Side-chain swaps in a minibinder against a gp53-like domain

The binder covered a largely hydrophobic stretch of beta sheet, along with a strand edge and nearby loops, on a gp53-like domain-containing protein from Bacillota. It was 90 residues long and met the target with three helices and a short strand. All structures and binding effects were computed, not measured.

Target sequence: MFSDSGYYKFSNGLIMQWGKIQGFPDDQIRTYKFNIPFEHKCFALMFTTQSAAIGGGSTSSPFSGKNLTKTTFEVNTDPQARHGRDEIYMWFALGY

Starting binder: RKSLKAQLKEGKAFLKSNSKLSSDLKKQLDAFMDVLEEIAEEVDKEEDDDDDDDDDEEEIIEKFIKALKKNKGKIKKKFGKNVKFIFNLN

Folding the sequences together gives this model.
């Protein structure tokens, strides 16, 4: 019944959303969509791997105010292609 | 109206009960929601001291965003390198 992605609208106007993305070991920025649009903005975005830790590697997140929109976020999951692994990342977004 | 902390507590319960995320990921999200609740409690206490008790929900959310900005270093340190954060708190 419940999926790996979803959203929850708070009665005060906050929205939290979550999902998964496929990472790539290619030092490329990719654009992804939130499950629903935020009305004003996303103010916090969290990433972790589906495996228990980001072992030995790092996640680069080139987010800035101008790259994070009401509908999309941008991420590079393997900056400089240093780790050479494709992993599943979970994202969690909070905004309003 | 429910306090900001009470709102976040309901959201945490929803996430815990209604997502198919792995238990390890749910623990990370639960810990993050706990930190958000602590920050929200500080915002809620400052609202009690304010002469204007009719603040709208967007104004309260903006105060919450300011409190997150003040605390983002502590949040990143608490979770370490296992979790990556991007904040847009301007």
């Amino acid at each position: 019944m419940f999926s790996d992605s979803g959203y929850y609208k708070f009665s005060n106007g906050l929205i939290m959303q979550w999902g998964k993305i496929q990472g790539f070991p290619d030092d490329q920025i990719r654009t992804y969509k939130f499950n629903i649009p935020f009305e004003h903005k996303c103010f916090a975005l969290m990433f972790t791997t589906q495996s228990a830790a980001i072992g030995g590697g790092s996640t680069s997140s080139p987010f800035s105010g101008k790259n994070l929109t009401k509908t999309t976020f941008e991420v590079n999951t393997d900056p400089q292609a240093r780790h050479g692994r494709d992993e599943i990342y979970m994202w969690f977004a909070l905004g309003y | 109206r429910k306090s900001l902390k009470a709102q976040l507590k309901e959201g945490k319960a929803f996430l815990k009960s209604n997502s198919k995320l792995s238990s390890d990921l749910k623990k990370q999200l639960d810990a993050f929601m706990d930190v958000l609740e602590e920050i929200a409690e500080e915002v809620d206490k400052e609202e009690d001291d304010d002469d204007d008790d009719d603040d709208d929900e967007e104004e309260i959310i903006e105060k919450f965003i300011k409190a997150l900005k003040k605390n983002k270093g502590k949040i990143k340190k608490k979770f370490g390198k296992n979790v990556k954060f991007i904040f847009n708190l301007n």

Each mutant was made from, and compared with, the best design so far, called the baseline. Residues belong to the binder unless marked as the target's.

With serine in place of Leu25 and histidine in place of Glu57, the binder was predicted to hold the target about as firmly. In the second helix, position 25 traded packing against target Met90 for a hydrogen bond to target Asp4, possibly an even exchange. In the third, His57 rested on target Asn12 as glutamate had.

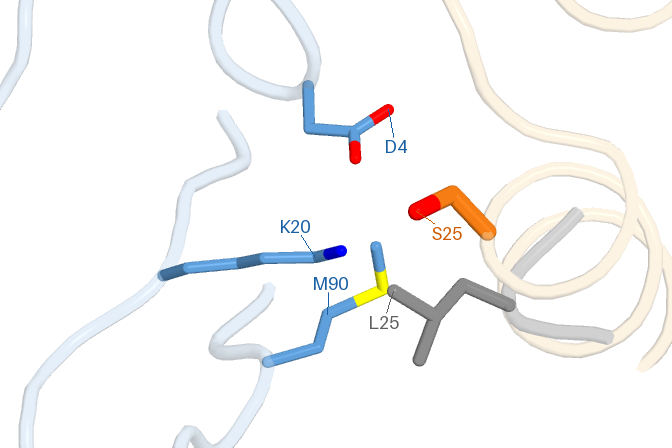
Serine (orange) in place of Leu25 (gray, overlaid on the new pose), with target Asp4, Lys20 and Met90 (blue). Throughout, dashed lines are the polar contacts of just the one model drawn; only those that persist from model to model count as bonds in the text.

After threonine went in place of Ser22 and arginine in place of Glu57, the binder likely bound as before. Loop position 22, previously without a steady partner, only grazed target Gln50. Arg57 stayed against target Asn12, a neutral residue that seemed indifferent to the reversed charge.

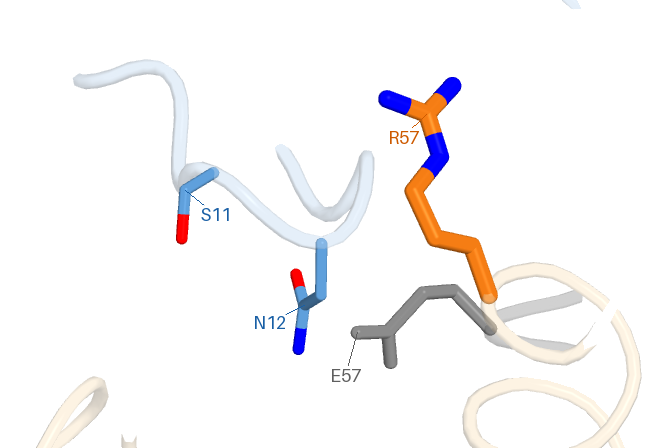
Arginine in place of Glu57, with target Ser11 and Asn12.

For isoleucine in place of Leu4 and proline in place of Leu8, predicted binding was far weaker than the baseline's. In the first helix, Leu4 had brushed target Asn12 and Leu14, and Leu8 had lain against target Phe10. The mutant could not be placed reliably on the target. Proline may have disrupted the helix, though it was not tested alone.

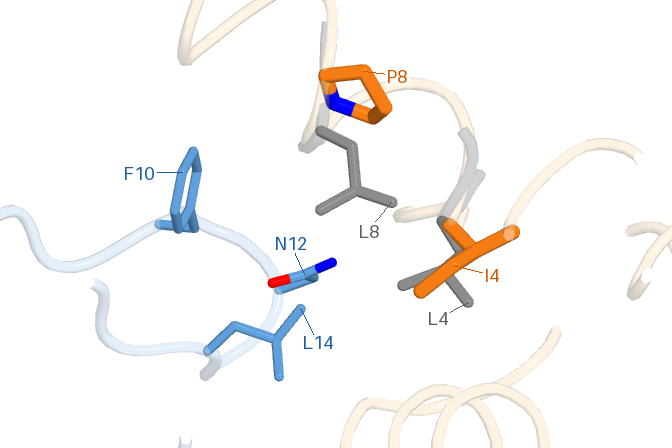
Isoleucine in place of Leu4 and proline in place of Leu8, with target Phe10, Asn12 and Leu14.

With glutamate in place of Gln7 and tyrosine in place of Leu36, the modelled binder held on about as firmly. Glu7 still hydrogen-bonded to target Ser11. Tyr36, in the second helix, reached beyond target Leu94 to target Met46 and Phe92, but the wider contact brought no evident gain.

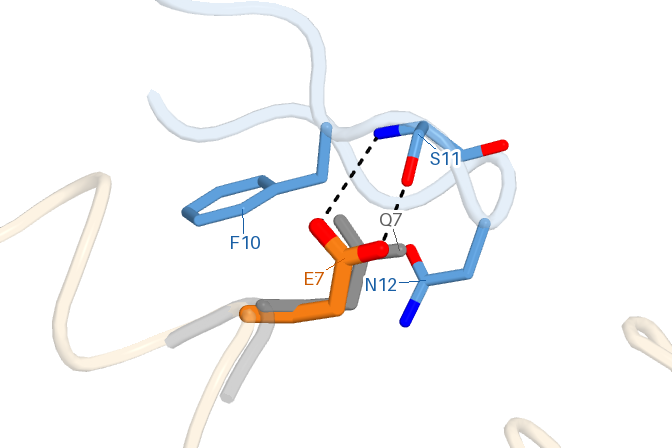
Glutamate in place of Gln7, with target Phe10, Ser11 and Asn12.

After tyrosine went in place of Phe14 and alanine in place of Ile65, the binder was expected to bind tighter, and this mutant became the baseline. In the first helix, Tyr14 kept the contact with target Tyr8 but gave up target Trp18. In the third, Ala65 still touched target Phe43, while Phe64 and Leu68 came off it. Leu25 gained target Trp18 and Gln28 gained target Phe92, so the helices may have settled differently. Neither swap could be credited alone.

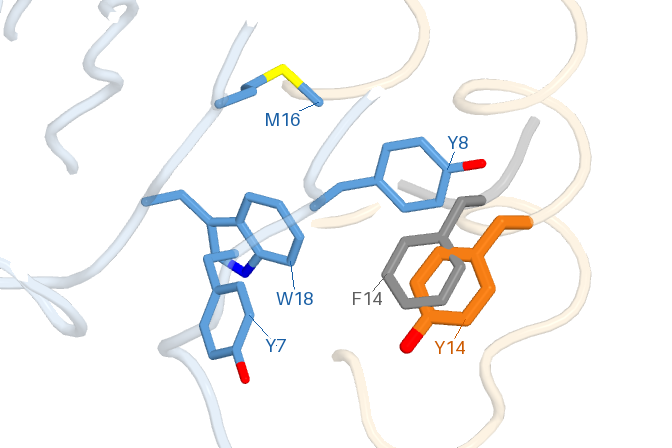
Tyrosine in place of Phe14, with target Tyr8, Met16 and Trp18.

For lysine in place of Phe32 and leucine in place of Phe79, predicted binding improved, and both swaps joined the baseline. Phe32, in the second helix, had covered target Met16, Met46, Phe92 and Leu94, whereas lysine lay along target Met90 and Phe92. In the third helix, position 79 lost a backbone hydrogen bond to target Gly55 and most of its contact with target Met46. Removing two rings may have let other residues sit closer, since Leu15 gained target Met16 and Leu29 gained target Met90.

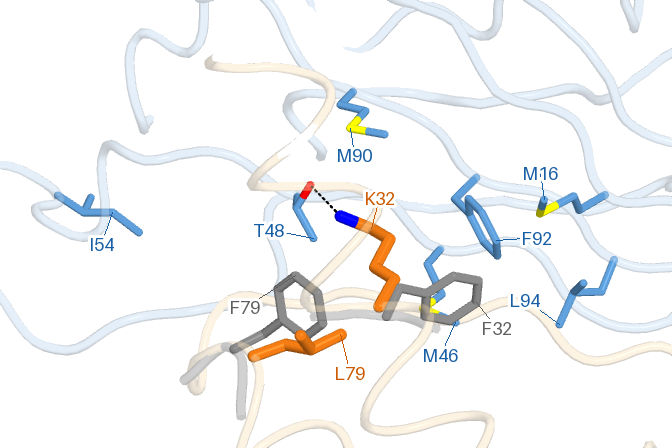
Lysine in place of Phe32 and leucine in place of Phe79, with target Met16, Met46, Met90 and Phe92.

With leucine in place of Gln7 and threonine in place of Ile86, the computed hold was about as firm as the new baseline's. Leu7 lost the hydrogen bonds to target Ser11. On the strand, Thr86 kept its backbone pairing with target Leu45 and added a hydrogen bond to the backbone of target Gly65, perhaps in compensation.

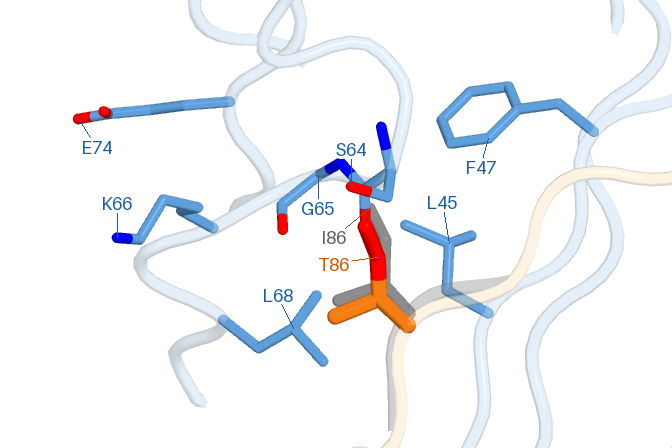
Threonine in place of Ile86, with target Leu45, Gly65 and Leu68.

After glutamine went in place of Tyr14 and serine in place of Asn88, the binder was predicted to bind more loosely. Gln14 still met target Tyr8, but without a ring. Ser88 kept its strand pairing with target Phe43 yet lost asparagine's packing there and its hydrogen bond to the backbone of target Cys42. Either swap could have been responsible.

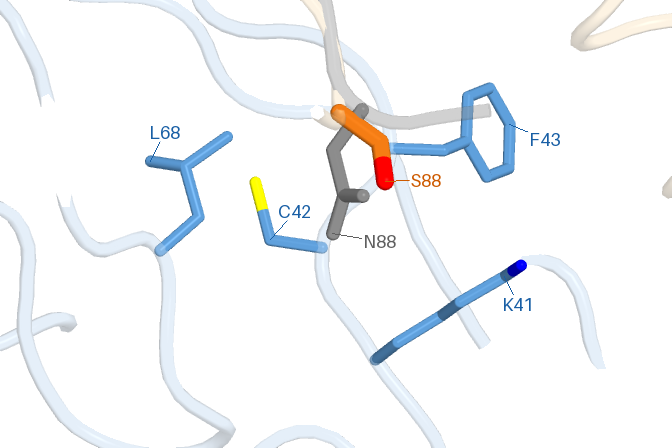
Serine in place of Asn88, with target Cys42 and Phe43.

For methionine in place of Leu25 and alanine in place of Val83, predicted binding was essentially unchanged. Met25 kept target Asp4 and Met90 and also reached target Lys20. In the loop before the strand, Val83 had pressed on target Met46 and Thr48, while alanine only skimmed the surface. Gain and loss may have cancelled.

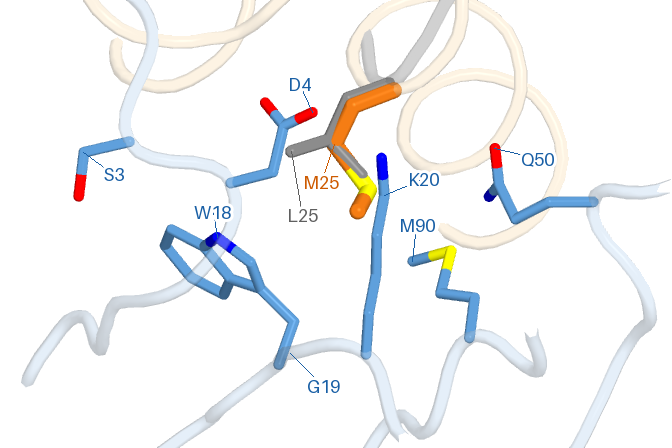
Methionine in place of Leu25, with target Asp4, Lys20 and Met90.

With aspartate in place of both Glu41 and Glu57, the binder was expected to hold about as firmly. Position 41, in the second helix, had no lasting target contact in either form, and the shorter Asp57 still reached target Asn12.

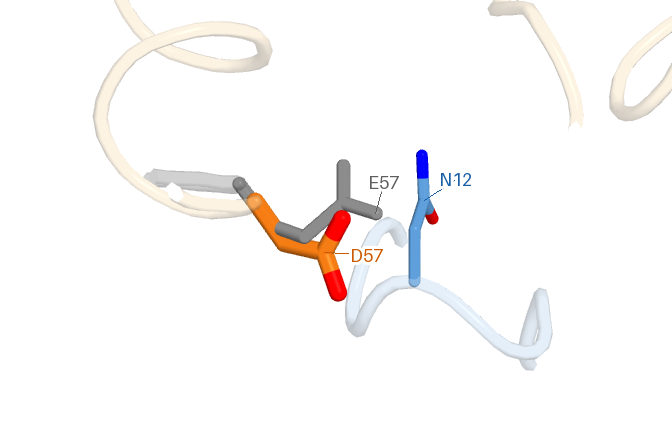
Aspartate in place of Glu57, with target Asn12.

After methionine went in place of Leu29 and histidine in place of Lys84, the modelled binder bound much as before. Met29, similarly hydrophobic, covered the same target Trp18, Met90 and Phe92. His84 preserved both the strand's backbone bond to target Phe47 and the contact with target Phe63.

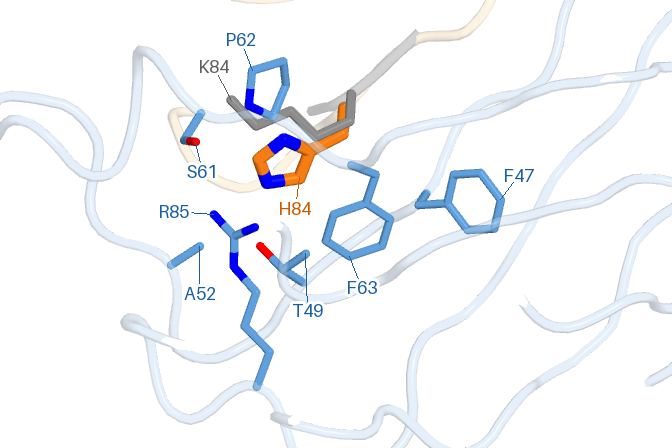
Histidine in place of Lys84, with target Phe47 and Phe63.

For histidine in place of Leu21 and tyrosine in place of Leu68, predicted binding fell far below the baseline's. His21, in the loop after the first helix, stayed on target Trp18 and added a hydrogen bond to it. Tyr68 lost leucine's contact with target Phe43, and Leu8 and Leu29 came off target Phe10 and Met90, respectively. More polar rings may have fitted these hydrophobic sites poorly, though the two effects were not separated.

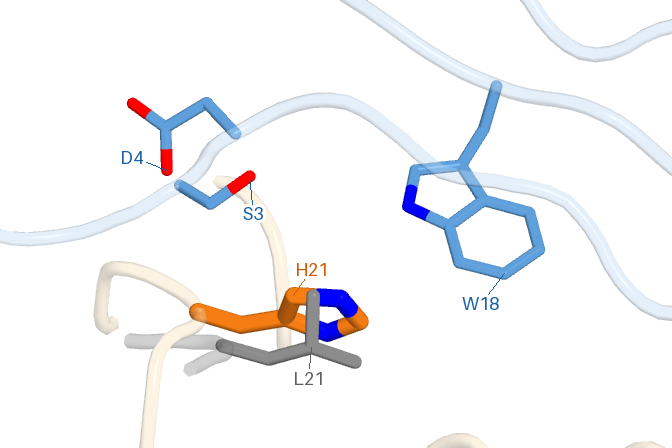
Histidine in place of Leu21, with target Ser3, Asp4 and Trp18.

With phenylalanine in place of both Tyr14 and Lys32, restoring two starting residues, the binder was predicted to hold less firmly. Phe14 remained on target Tyr8. Phe32 regained its broad hydrophobic contact, but Leu15 lost target Met16. This fitted the idea that a ring at 32 crowded its neighbours, although the missing hydroxyl at 14 could also have mattered.

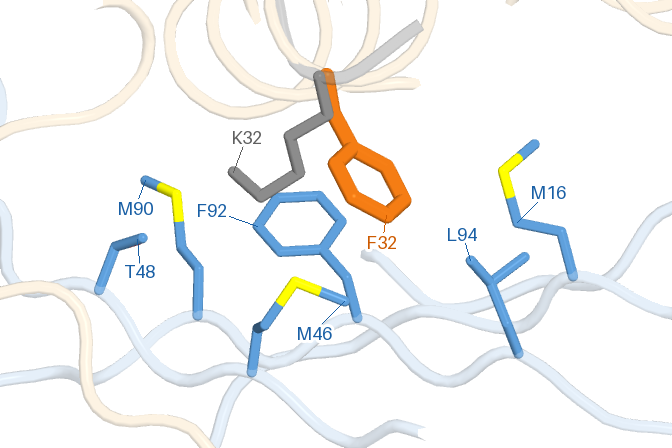
Phenylalanine in place of Lys32, with target Met16, Met46, Phe92 and Leu94.

After isoleucine went in place of Leu15 and leucine in place of Lys84, the binder was expected to bind as before. In the first helix, Ile15 kept target Met16 but not target Trp18. Leu84 left target Phe63 while retaining the backbone bond to target Phe47, suggesting that the main chain mattered more there.

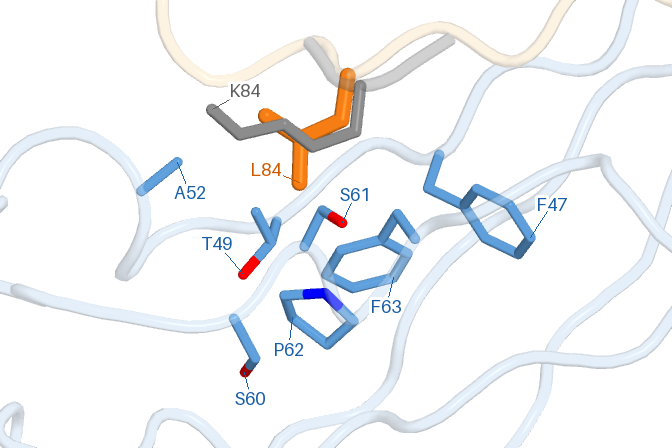
Leucine in place of Lys84, with target Phe47 and Phe63.

For arginine in place of Tyr14 and histidine in place of Phe87, computed binding weakened. Arg14 stayed beside target Tyr8. On the strand, His87 exchanged packing against target Ala44 for a hydrogen bond to the backbone of target Phe43, and elsewhere Leu21 lost target Trp18. The new polar groups may not have made up for the lost hydrophobic contact.

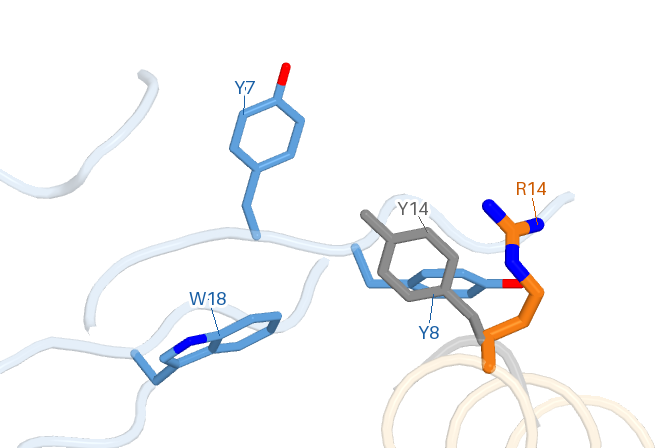
Arginine in place of Tyr14, with target Tyr7, Tyr8 and Trp18.

With isoleucine in place of Gly11 and leucine in place of Tyr14, the modelled binder held far less firmly. Gly11 had lightly touched target Tyr8, Phe10 and Met16, and isoleucine pressed against them and target Phe2. Position 14 shifted from target Tyr8 to target Phe2, and Leu15 lost target Met16. Bulk at 11 may have wedged the first helix out of position, though the loss of tyrosine could have contributed.

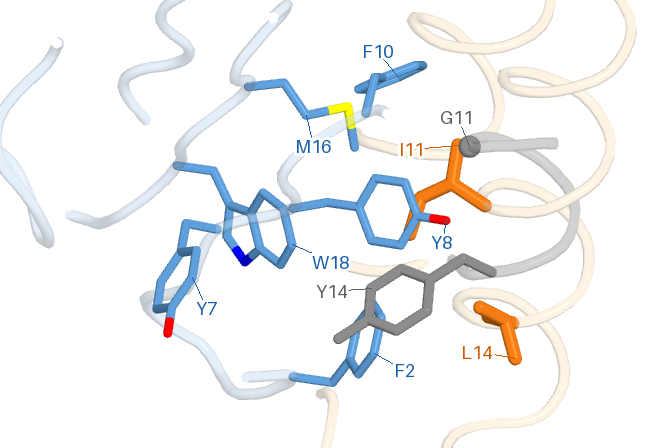
Isoleucine in place of Gly11 and leucine in place of Tyr14, with target Phe2, Tyr8, Phe10 and Met16.

After phenylalanine went in place of Leu15 and glutamine in place of Asn82, the binder was predicted to bind more loosely. Phe15 kept target Met16 and Trp18 and added target Tyr8, loop position 82 remained at the fringe of the interface, and Lys32 lost target Met90. These contacts did not clearly explain the decline.

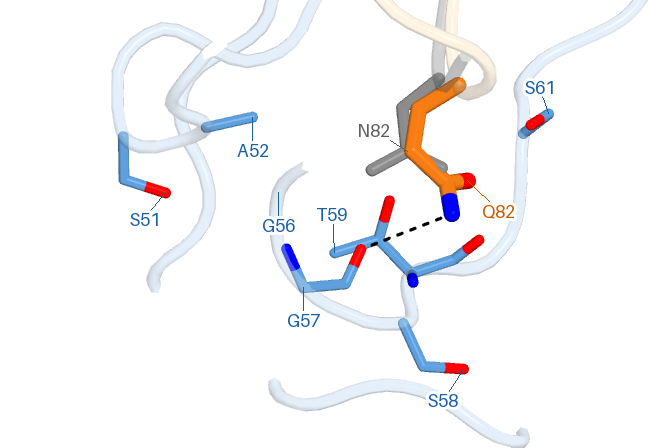
Glutamine in place of Asn82, with target Gly57, Ser58, Thr59 and Ser61.

The best design overall carried tyrosine in place of Phe14, lysine in place of Phe32, alanine in place of Ile65 and leucine in place of Phe79. It was predicted to bind better than the starting binder, and its interface was modelled with confidence.

Final binder: RKSLKAQLKEGKAYLKSNSKLSSDLKKQLDAKMDVLEEIAEEVDKEEDDDDDDDDDEEEIIEKFAKALKKNKGKIKKKLGKNVKFIFNLN

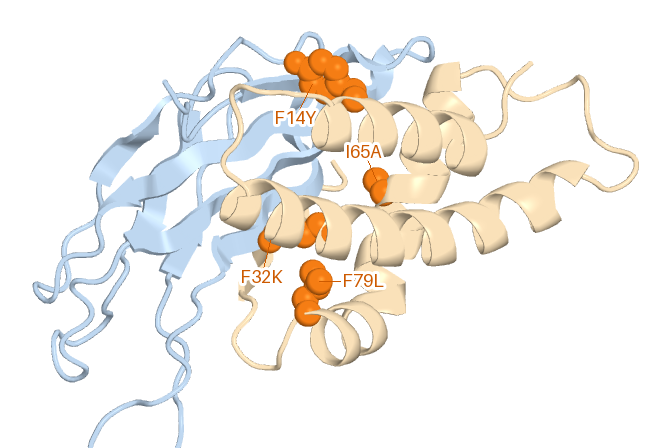
The final complex, with the target pale blue, the binder pale orange and the swapped side chains as orange spheres.

The predictions favored a binder that laid aliphatic side chains on the target's sheet: Leu8 on target Phe10, Leu15, Leu21 and Leu29 around target Trp18, and Ile61 and Leu68 on target Phe43. Positions 84, 86 and 88 paired through their backbones with target Phe47, Leu45 and Phe43, supported by the side chains of Phe87 and Asn88. Tyrosine was preferred at 14, along with less bulky residues at 32, 65 and 79, although all these preferences came from paired swaps. Positions 7, 25, 57 and 84 tolerated varied chemistry.

The predictions argued against proline in the first helix, bulk at Gly11, rings at 15, 21 and 68, and trading away the packing at 87 and 88, again on paired evidence. They favored side chains that seemed to leave the helices room to settle, and extra contacts or hydrogen bonds were no guarantee of tighter predicted binding.